# Reading a minibinder interface on a 2'-5' RNA ligase family protein

The target was a 2'-5' RNA ligase family protein from Xenophilus. Its site combined a tryptophan-rich loop with a nearby strand and the surface around them.

Target sequence: MRREHPDSFANTVVWLKPPPEIANALVAHRKHWWWLSHKHFPAAHRLHLSMHNLGPLDDEEIGQVSHILSGVRVKAFDLALTWSGVWTSKVAVACPQAHEGLTQLHAALARHLHGRLTRQSWSPHVTLAWNVPWAGAARLTPLHWPVREFLLVRSWHGEEARHEVLSRYQLEPLRPGACHAGRHTAAA

The starting design was a 66-residue minibinder with a very acidic N-terminal stretch.

Starting binder: QDDDDDDDDDGAGDEDEIEAIKEMLEFLKNAPGDYDFFVSEQTSEGEPMSKSDFRAYLQQLLAALQ

The two are predicted to dock like this:
């Protein structure tokens, strides 16, 4: 099985992807900041909150992970992105207010993916810009983000950064008796 | 691609950085209270720098580049 081009590597990651209106609001928000000339902006369609990084995986491993993730059962929840600033790592971020649903999803994913995860601490955030030694950060008007799915993604970094959505997984609806078609994903 | 990359800043020269600093220093003269200022190497995560310390940092950086 062909794996990848010799001069590119990709990580397989679990993402929460903001809906387009939230992604566009984050782009509009960061336009109000005062930036150095050397910063790097991710494109609006690449904005995300990383849940877990699985590192490089081949196609067989991706198939195994995709099957494992189809078994995750966690209820949908709503996030509020309420803070933005610059971390000591030179990353400009937008961060959610603490929410138990997010913590529960992160833990459930870790339990199902045990043994396949890279060891990393986790601070939930959406990266607004890389390579930021200084900035004047506009204050973030809170953004309401309804979280209804998580994605398995293959992501390539660098100047031609891109990603491929490998699988989509619907979170459990909040009402009993809602349609359970998530495994077949026709509605997602 | 215009809709994907309108925020990308490819200006990598010292003159572009000098101009960005000068514009920020001018902004700080009349800055409203809706901004937090960060220097990543000098601030704790989540703690902004005071406006006066940030101005002093930028003035020092500008002098080093000129």
């Amino acid at each position: 099985m062909r794996r990848e081009h010799p001069d590119s590597f990709a990580n397989t990651v679990v993402w929460l992807k903001p809906p387009p209106e939230i992604a566009n609001a984050l782009v509009a928000h960061r336009k109000h900041w005062w930036w150095l000339s050397h910063k790097h902006f991710p494109a609006a369609h690449r904005l995300h909150l990383s849940m877990h990084n699985l590192g490089p995986l081949d196609d067989e491993e991706i198939g195994q992970v995709s099957h494992i993730l189809s078994g995750v059962r966690v209820k949908a929840f709503d996030l509020a992105l309420t803070w933005s600033g610059v971390w000591t790592s030179k990353v400009a971020v937008a961060c959610p207010q603490a929410h138990e649903g997010l913590t529960q999803l992160h833990a459930a994913l870790a339990r199902h993916l045990h043994g396949r995860l890279t060891r990393q601490s986790w601070s939930p955030h959406v990266t607004l810009a890389w390579n930021v030694p200084w900035a004047g950060a506009a204050r973030l008007t809170p953004l309401h983000w309804p979280v209804r799915e998580f994605l398995l993604v293959r992501s390539w970094h660098g100047e031609e950064a891109r990603h491929e959505v490998l699988s989509r997984y619907q979170l459990e609806p909040l009402r009993p008796g809602a349609c359970h078609a998530g495994r077949h994903t026709a509605a997602a | 691609q215009d809709d994907d990359d309108d925020d990308d800043d490819d200006g990598a020269g010292d003159e572009d950085e000098i101009e960005a600093i000068k514009e920020m220093l001018e902004f700080l003269k009349n800055a409203p209270g809706d901004y937090d200022f960060f220097v990543s190497e000098q601030t704790s995560e989540g703690e902004p720098m005071s406006k006066s310390d940030f101005r002093a940092y930028l003035q020092q950086l500008l002098a080093a580049l000129q």

In the starting model, binder residues 36 to 38 formed a strand that made backbone hydrogen bonds to target A135 and A137. Side chains from the binder's second and third helices gathered around target W134, and the second helix also covered target W34.

A script chose one substitution per trial and applied it to the best design so far, here called the template. All structures were predictions, and every change in binding was computed from them rather than measured.

## The second helix and the loop before it

Trial 1 made D16->Y in a binder loop, where the aspartate had only grazed target S37. Predicted binding was about the same, and the template was kept. The pose shifted and the tyrosine brushed target H38, so neither side chain appeared to find much to hold.

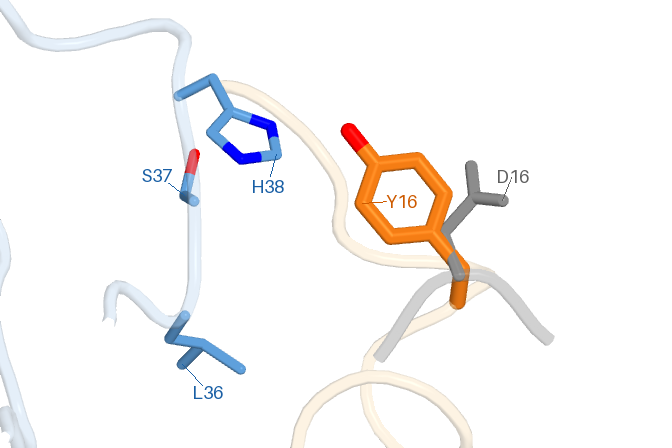
Binder D16->Y near target L36, S37 and H38, with the old side chain in gray, the new one in orange and target residues in blue. Here and below, any dashes link polar atoms that lie close in one sampled model; a bond that most other predictions lack is treated as absent in the text.

Trial 2 introduced A20->D in the binder's second helix, where the alanine had made faint contact with target W35 and W134. The substitution was predicted to stabilize the complex, and this design became the template.

The aspartate rested against target L36, S37 and W134 and hydrogen-bonded to both the backbone and the side chain of S37. A short carboxylate is well suited to accepting bonds from a backbone NH and a neighbouring hydroxyl, which probably explained the gain. It came despite two losses: binder D34 gave up its backbone bond to target R139, and binder Y57 loosened from target W134.

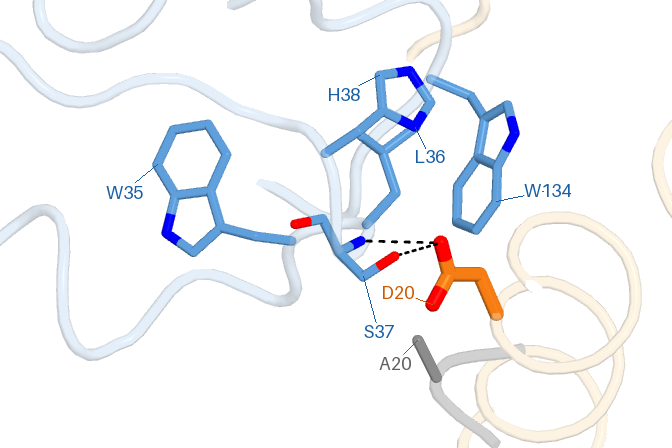
Binder A20->D with target W35, L36, S37, H38 and W134.

## The loop before the strand, and the N-terminus

Trial 3 tested Y35->F. The binder's tyrosine had lain against target W33, G136, A137 and A138 while hydrogen-bonding to the backbone of H32. Removing its hydroxyl was predicted to be harmless but offered no advantage, so Y35 stayed. Phenylalanine lost the hydrogen bond and kept the same packing partners, suggesting that the bond was dispensable while the ring remained.

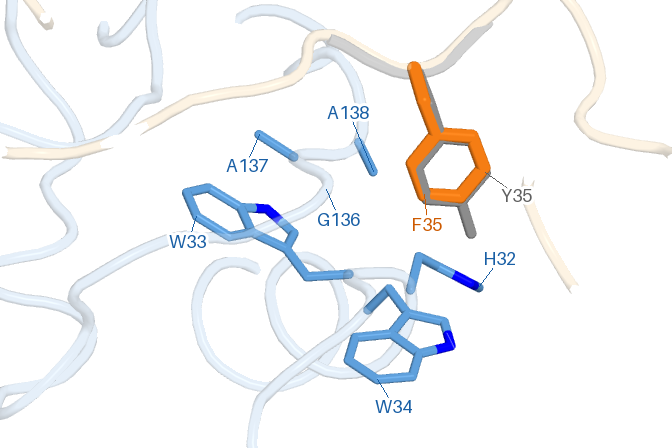
Binder Y35->F beside target H32 to W34 and G136 to A138.

Trial 4 made D2->N near the binder's N-terminus, where the aspartate had just reached target R119. Predicted binding hardly moved, and the substitution was not kept. The new residue formed a hydrogen bond through its backbone to target N53, but a bond from a probably mobile chain end may be worth little.

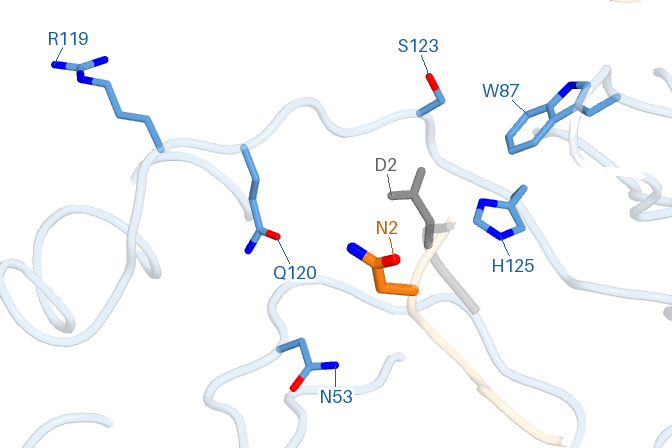
Binder D2->N with surrounding target residues, including N53, R119 and Q120.

## The helices beside the tryptophans

Trial 5 placed Y57->R in the binder's third helix, where the tyrosine now touched target W134 only lightly. This variant was predicted to bind worse and was set aside. Arginine made no lasting contact with the target. So small a lost contact hardly explained the result, although the tyrosine may also have supported the binder's own packing around W134.

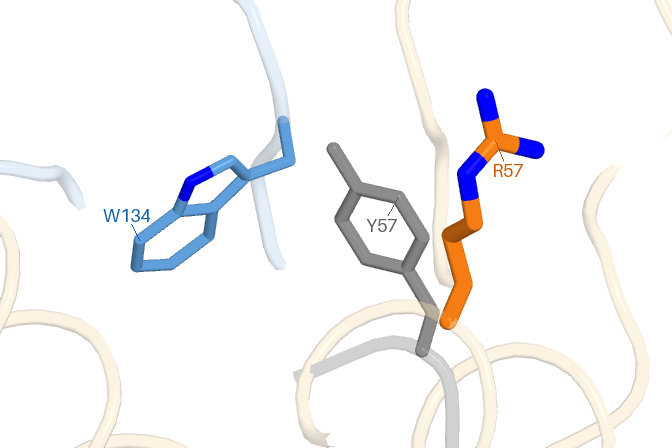
Binder Y57->R and target W134.

Trial 6 tried E23->N in the second helix, at a glutamate that had skimmed target W34. The effect on predicted binding was neutral, and E23 remained. Asparagine skimmed the same tryptophan, so the charge and extra length of glutamate seemed to matter little here.

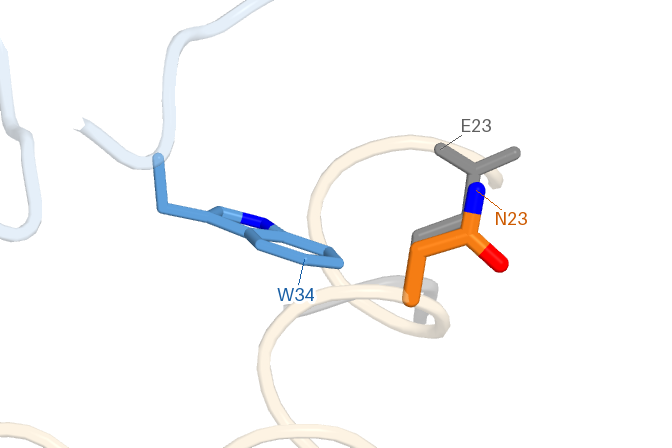
Binder E23->N next to target W34.

## Around the strand and the acidic first helix

Trial 7 made F38->I in the binder's strand. The phenylalanine had covered target W83, G85, V86 and A137, and its backbone had paired with A135. The substitution was predicted to destabilize the complex severely and was rejected.

The variant could not be placed on the target with confidence, leaving no new contacts to interpret. Isoleucine is hydrophobic and generally comfortable in strands, so the likely problem was shape: its short, branched side chain could not cover the same surface as a flat ring.

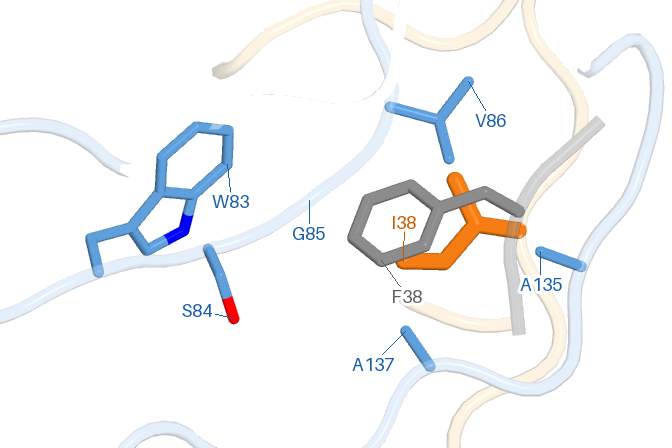
Binder F38->I with target W83 to V86, A135 and A137.

Trial 8 returned to binder position 35 with Y35->N, replacing the ring that lay against target W33 and G136 to A138, along with its bond to H32. Predicted binding was much weaker, and the template kept its tyrosine.

Asparagine still touched target G136 and A137 and hydrogen-bonded to their backbones, but it no longer packed against W33 or A138. The pose shifted, and binder G33 lost its backbone bond to target R139. Together with the tolerated phenylalanine, this suggested that the position depended on broad ring packing, which new hydrogen bonds did not replace.

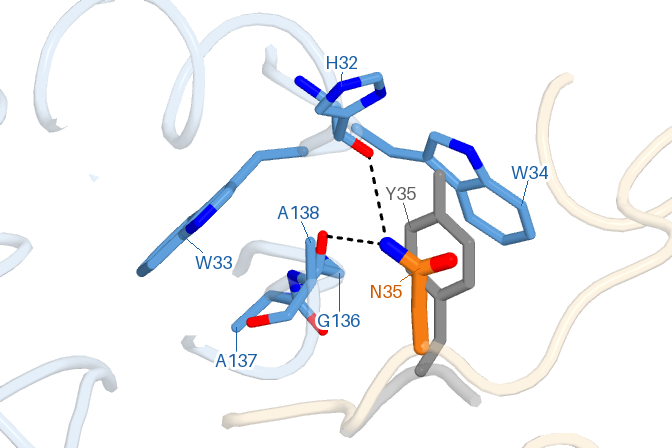
Binder Y35->N among target H32, W33, W34, G136, A137 and A138.

Trial 9 made D4->E in the binder's first helix, at a residue with no stable target contact. It left predicted binding essentially unchanged and was not carried forward. Glutamate found no partner either, as might be expected when the same charge is extended slightly outside the interface.

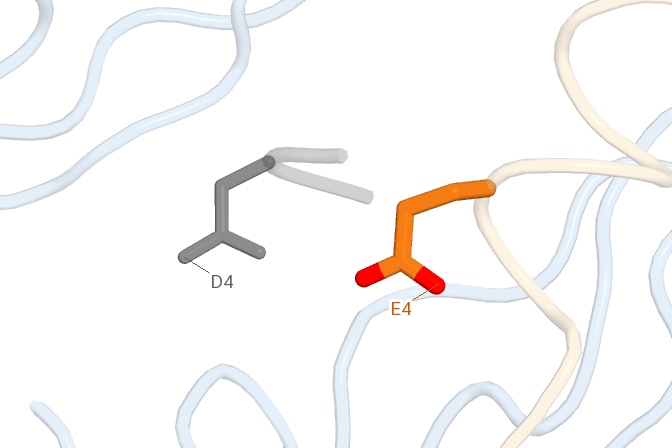
Binder D4->E, with the old binder laid onto the new pose and no target residue close enough to draw.

Trial 10 tested F37->A in the strand, where the binder's phenylalanine had sat against target G136. This was predicted to diminish binding greatly, so F37 stayed. No reliable pose emerged. Glycine has no side chain and lets a ring approach the backbone closely, and alanine probably left that space unfilled. The ring may also have braced the binder's own fold.

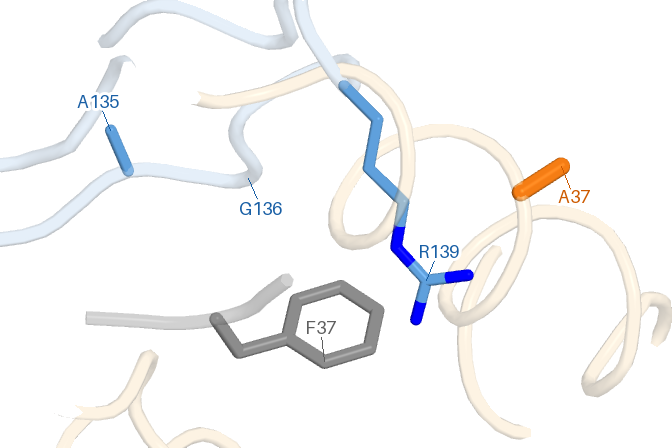
Binder F37->A, laid onto the earlier design's pose, with target A135, G136 and R139.

Trial 11 introduced D5->M in the first helix. The aspartate had formed a salt bridge with target R46 and leaned on W130. The variant was predicted to bind about as well as the template, which was retained. In a shifted pose, methionine made only glancing contact with target N11 and H157, implying that the earlier salt bridge had contributed little.

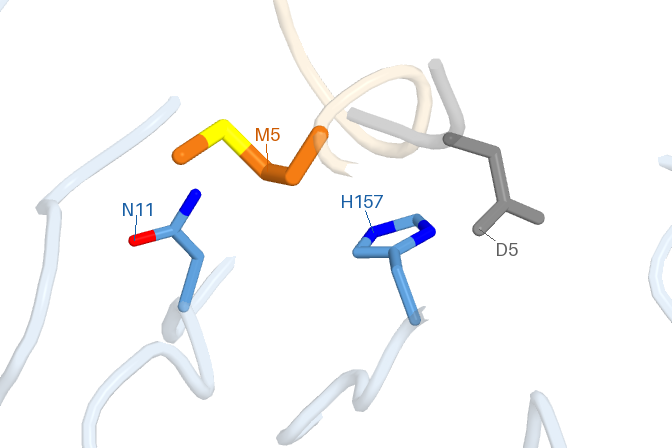
Binder D5->M near target N11 and H157, with the old binder laid onto the new pose.

Trial 12 made E41->D in the loop after the binder's strand, where glutamate had brushed target K90. Predicted binding stayed level, and the template stood. The shorter aspartate had no persistent target contact, and binder A12 came away from target H38. Both contacts seemed peripheral.

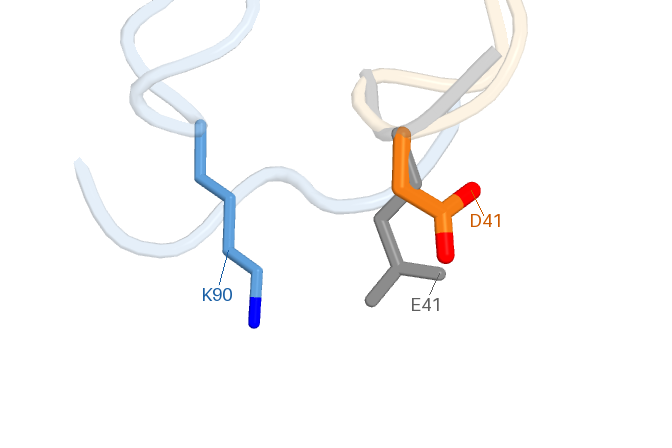
Binder E41->D and target K90.

## Across the second helix, strand and N-terminus

Trial 13 put I21->G into the second helix, removing a side chain that had packed against target W134. The substitution was predicted to be harmful and was dropped. Glycine scarcely reached the tryptophan, and renewed packing by binder Y57 on W134 did not make up the difference. Lost hydrophobic cover was a likely cause, perhaps compounded by glycine's tendency to loosen helices.

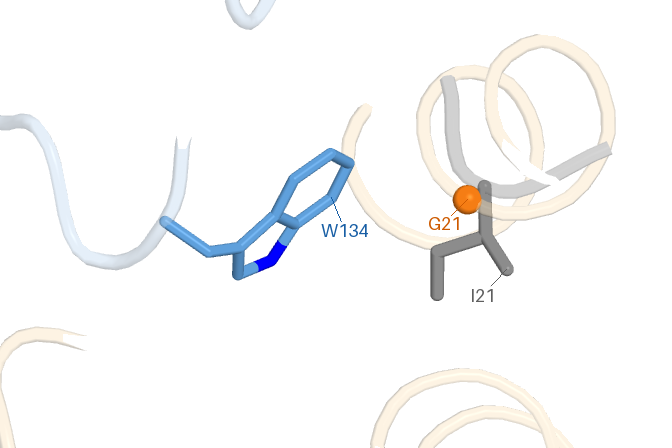
Binder I21->G beside target W134.

Trial 14 revisited the binder ring lying on target G136, this time with F37->L. The variant was predicted to bind far worse and was discarded. As with alanine, no trustworthy placement was found. Leucine retains considerable hydrophobic bulk, so the two results together pointed to a need for the size or flat face of phenylalanine.

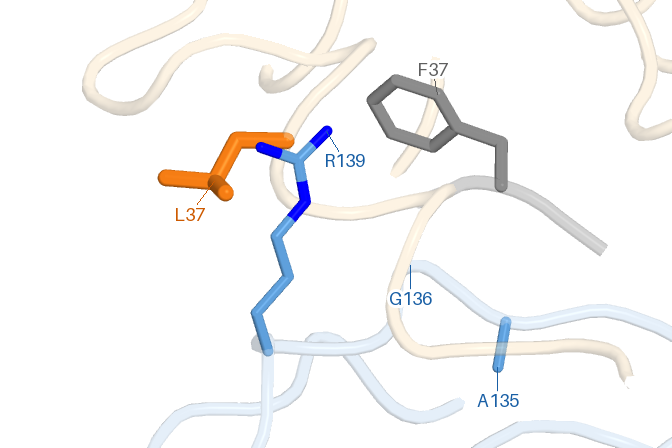
Binder F37->L, laid onto the earlier design's pose, near target A135, G136 and R139.

Trial 15 made Q1->S at the binder's first residue, which had been in marginal contact with target R119. No real change in binding was predicted, and Q1 remained. Serine had no steady partner, in keeping with the indifference of the other N-terminal positions tested.

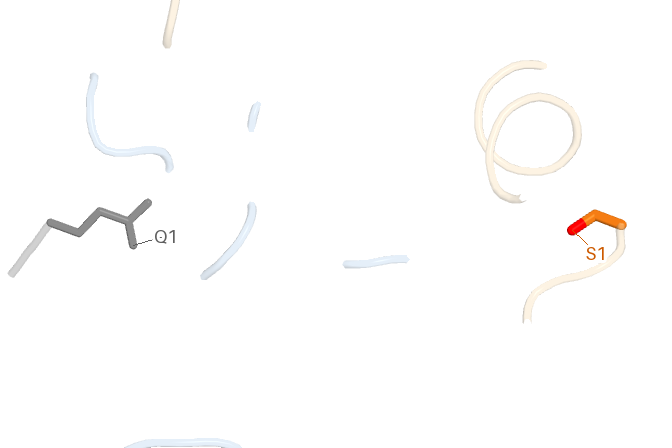
Binder Q1->S, with the old binder laid onto the new pose and no target residue within drawing range.

Trial 16 tested D20->F, replacing the binder aspartate that hydrogen-bonded to target S37 and rested against L36, S37 and W134. Predicted binding was far weaker, so D20 was retained.

Phenylalanine packed only against target L36. The S37 bonds disappeared, and binder I21 lost its hold on target W134. Elsewhere, binder E45 gained hydrogen bonds to target T88 and binder Y57 settled against W134, without compensating. Since aspartate also outperformed alanine, this spot probably rewarded a compact hydrogen-bond acceptor, and the bulky ring may have disturbed neighbouring packing as well.

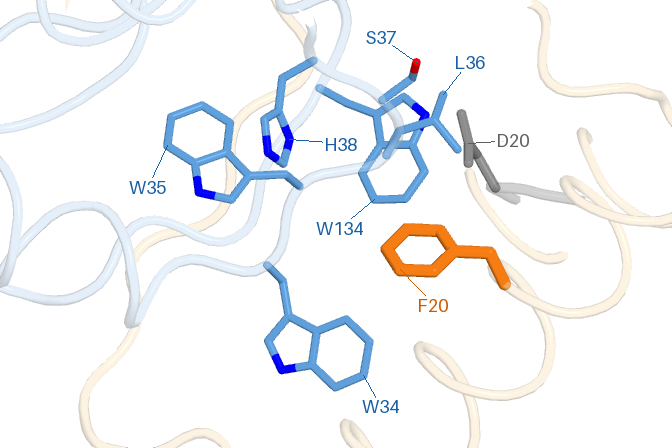
Binder D20->F with target W34 to H38 and W134.

Trial 17 made D36->E in the binder's strand. The aspartate had paired its backbone with target A137, and had packed against R139 and formed a salt bridge with it. The substitution was predicted to boost binding, and the variant became the template.

Glutamate kept all those interactions in a shifted pose. Binder Y35 gained a hydrogen bond to the backbone of target W34, while binder A12, G33 and F38 lost contacts with target H38, R139 and W83, respectively. The longer side chain may have let the binder settle differently while keeping its salt bridge, but the contacts did not clearly explain the gain.

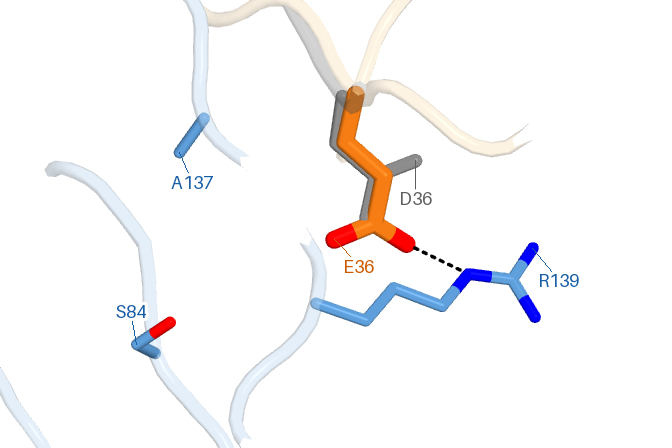
Binder D36->E with target S84, A137 and R139.

## The whole interface

The best design came from trial 17 and carried A20->D and D36->E. It was predicted to bind far better than the starting design, and its interface was modelled with confidence.

Final binder: QDDDDDDDDDGAGDEDEIEDIKEMLEFLKNAPGDYEFFVSEQTSEGEPMSKSDFRAYLQQLLAALQ

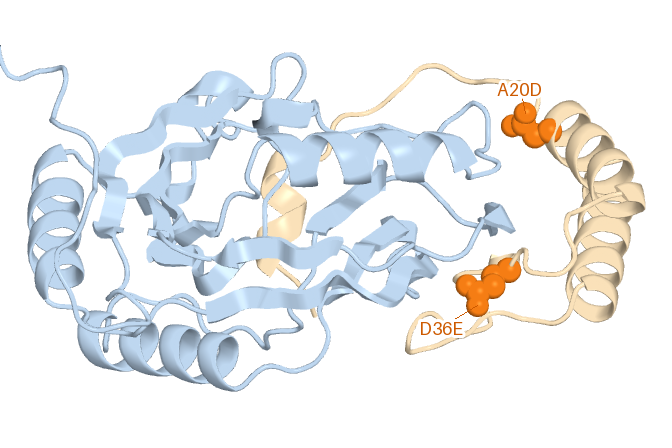
The final complex, with the target in pale blue, the binder in pale orange and the side chains from A20->D and D36->E as orange spheres.

The predictions favored a binder strand paired with the backbone of target A135 and A137, supported by aromatic rings at binder positions 35, 37 and 38. Tyrosine or phenylalanine served at 35, while phenylalanine was preferred to every replacement tried at 37 and 38. At 36, glutamate was favored over aspartate opposite target R139.

On the binder's helices, they favored aspartate at 20 to engage target S37, hydrophobic isoleucine at 21 against target W134, and tyrosine over arginine at 57. Binder M24, F27, F54 and L58 added cover for target W34 or W134, and binder S40 hydrogen-bonded to target P133, though none of these was varied.

The changes to avoid, by these predictions, were trading the interface rings for smaller or aliphatic side chains, putting a bulky ring at 20, and stripping the side chain from 21. Substitutions near the binder's N-terminus and at 16, 23 and 41 made little predicted difference.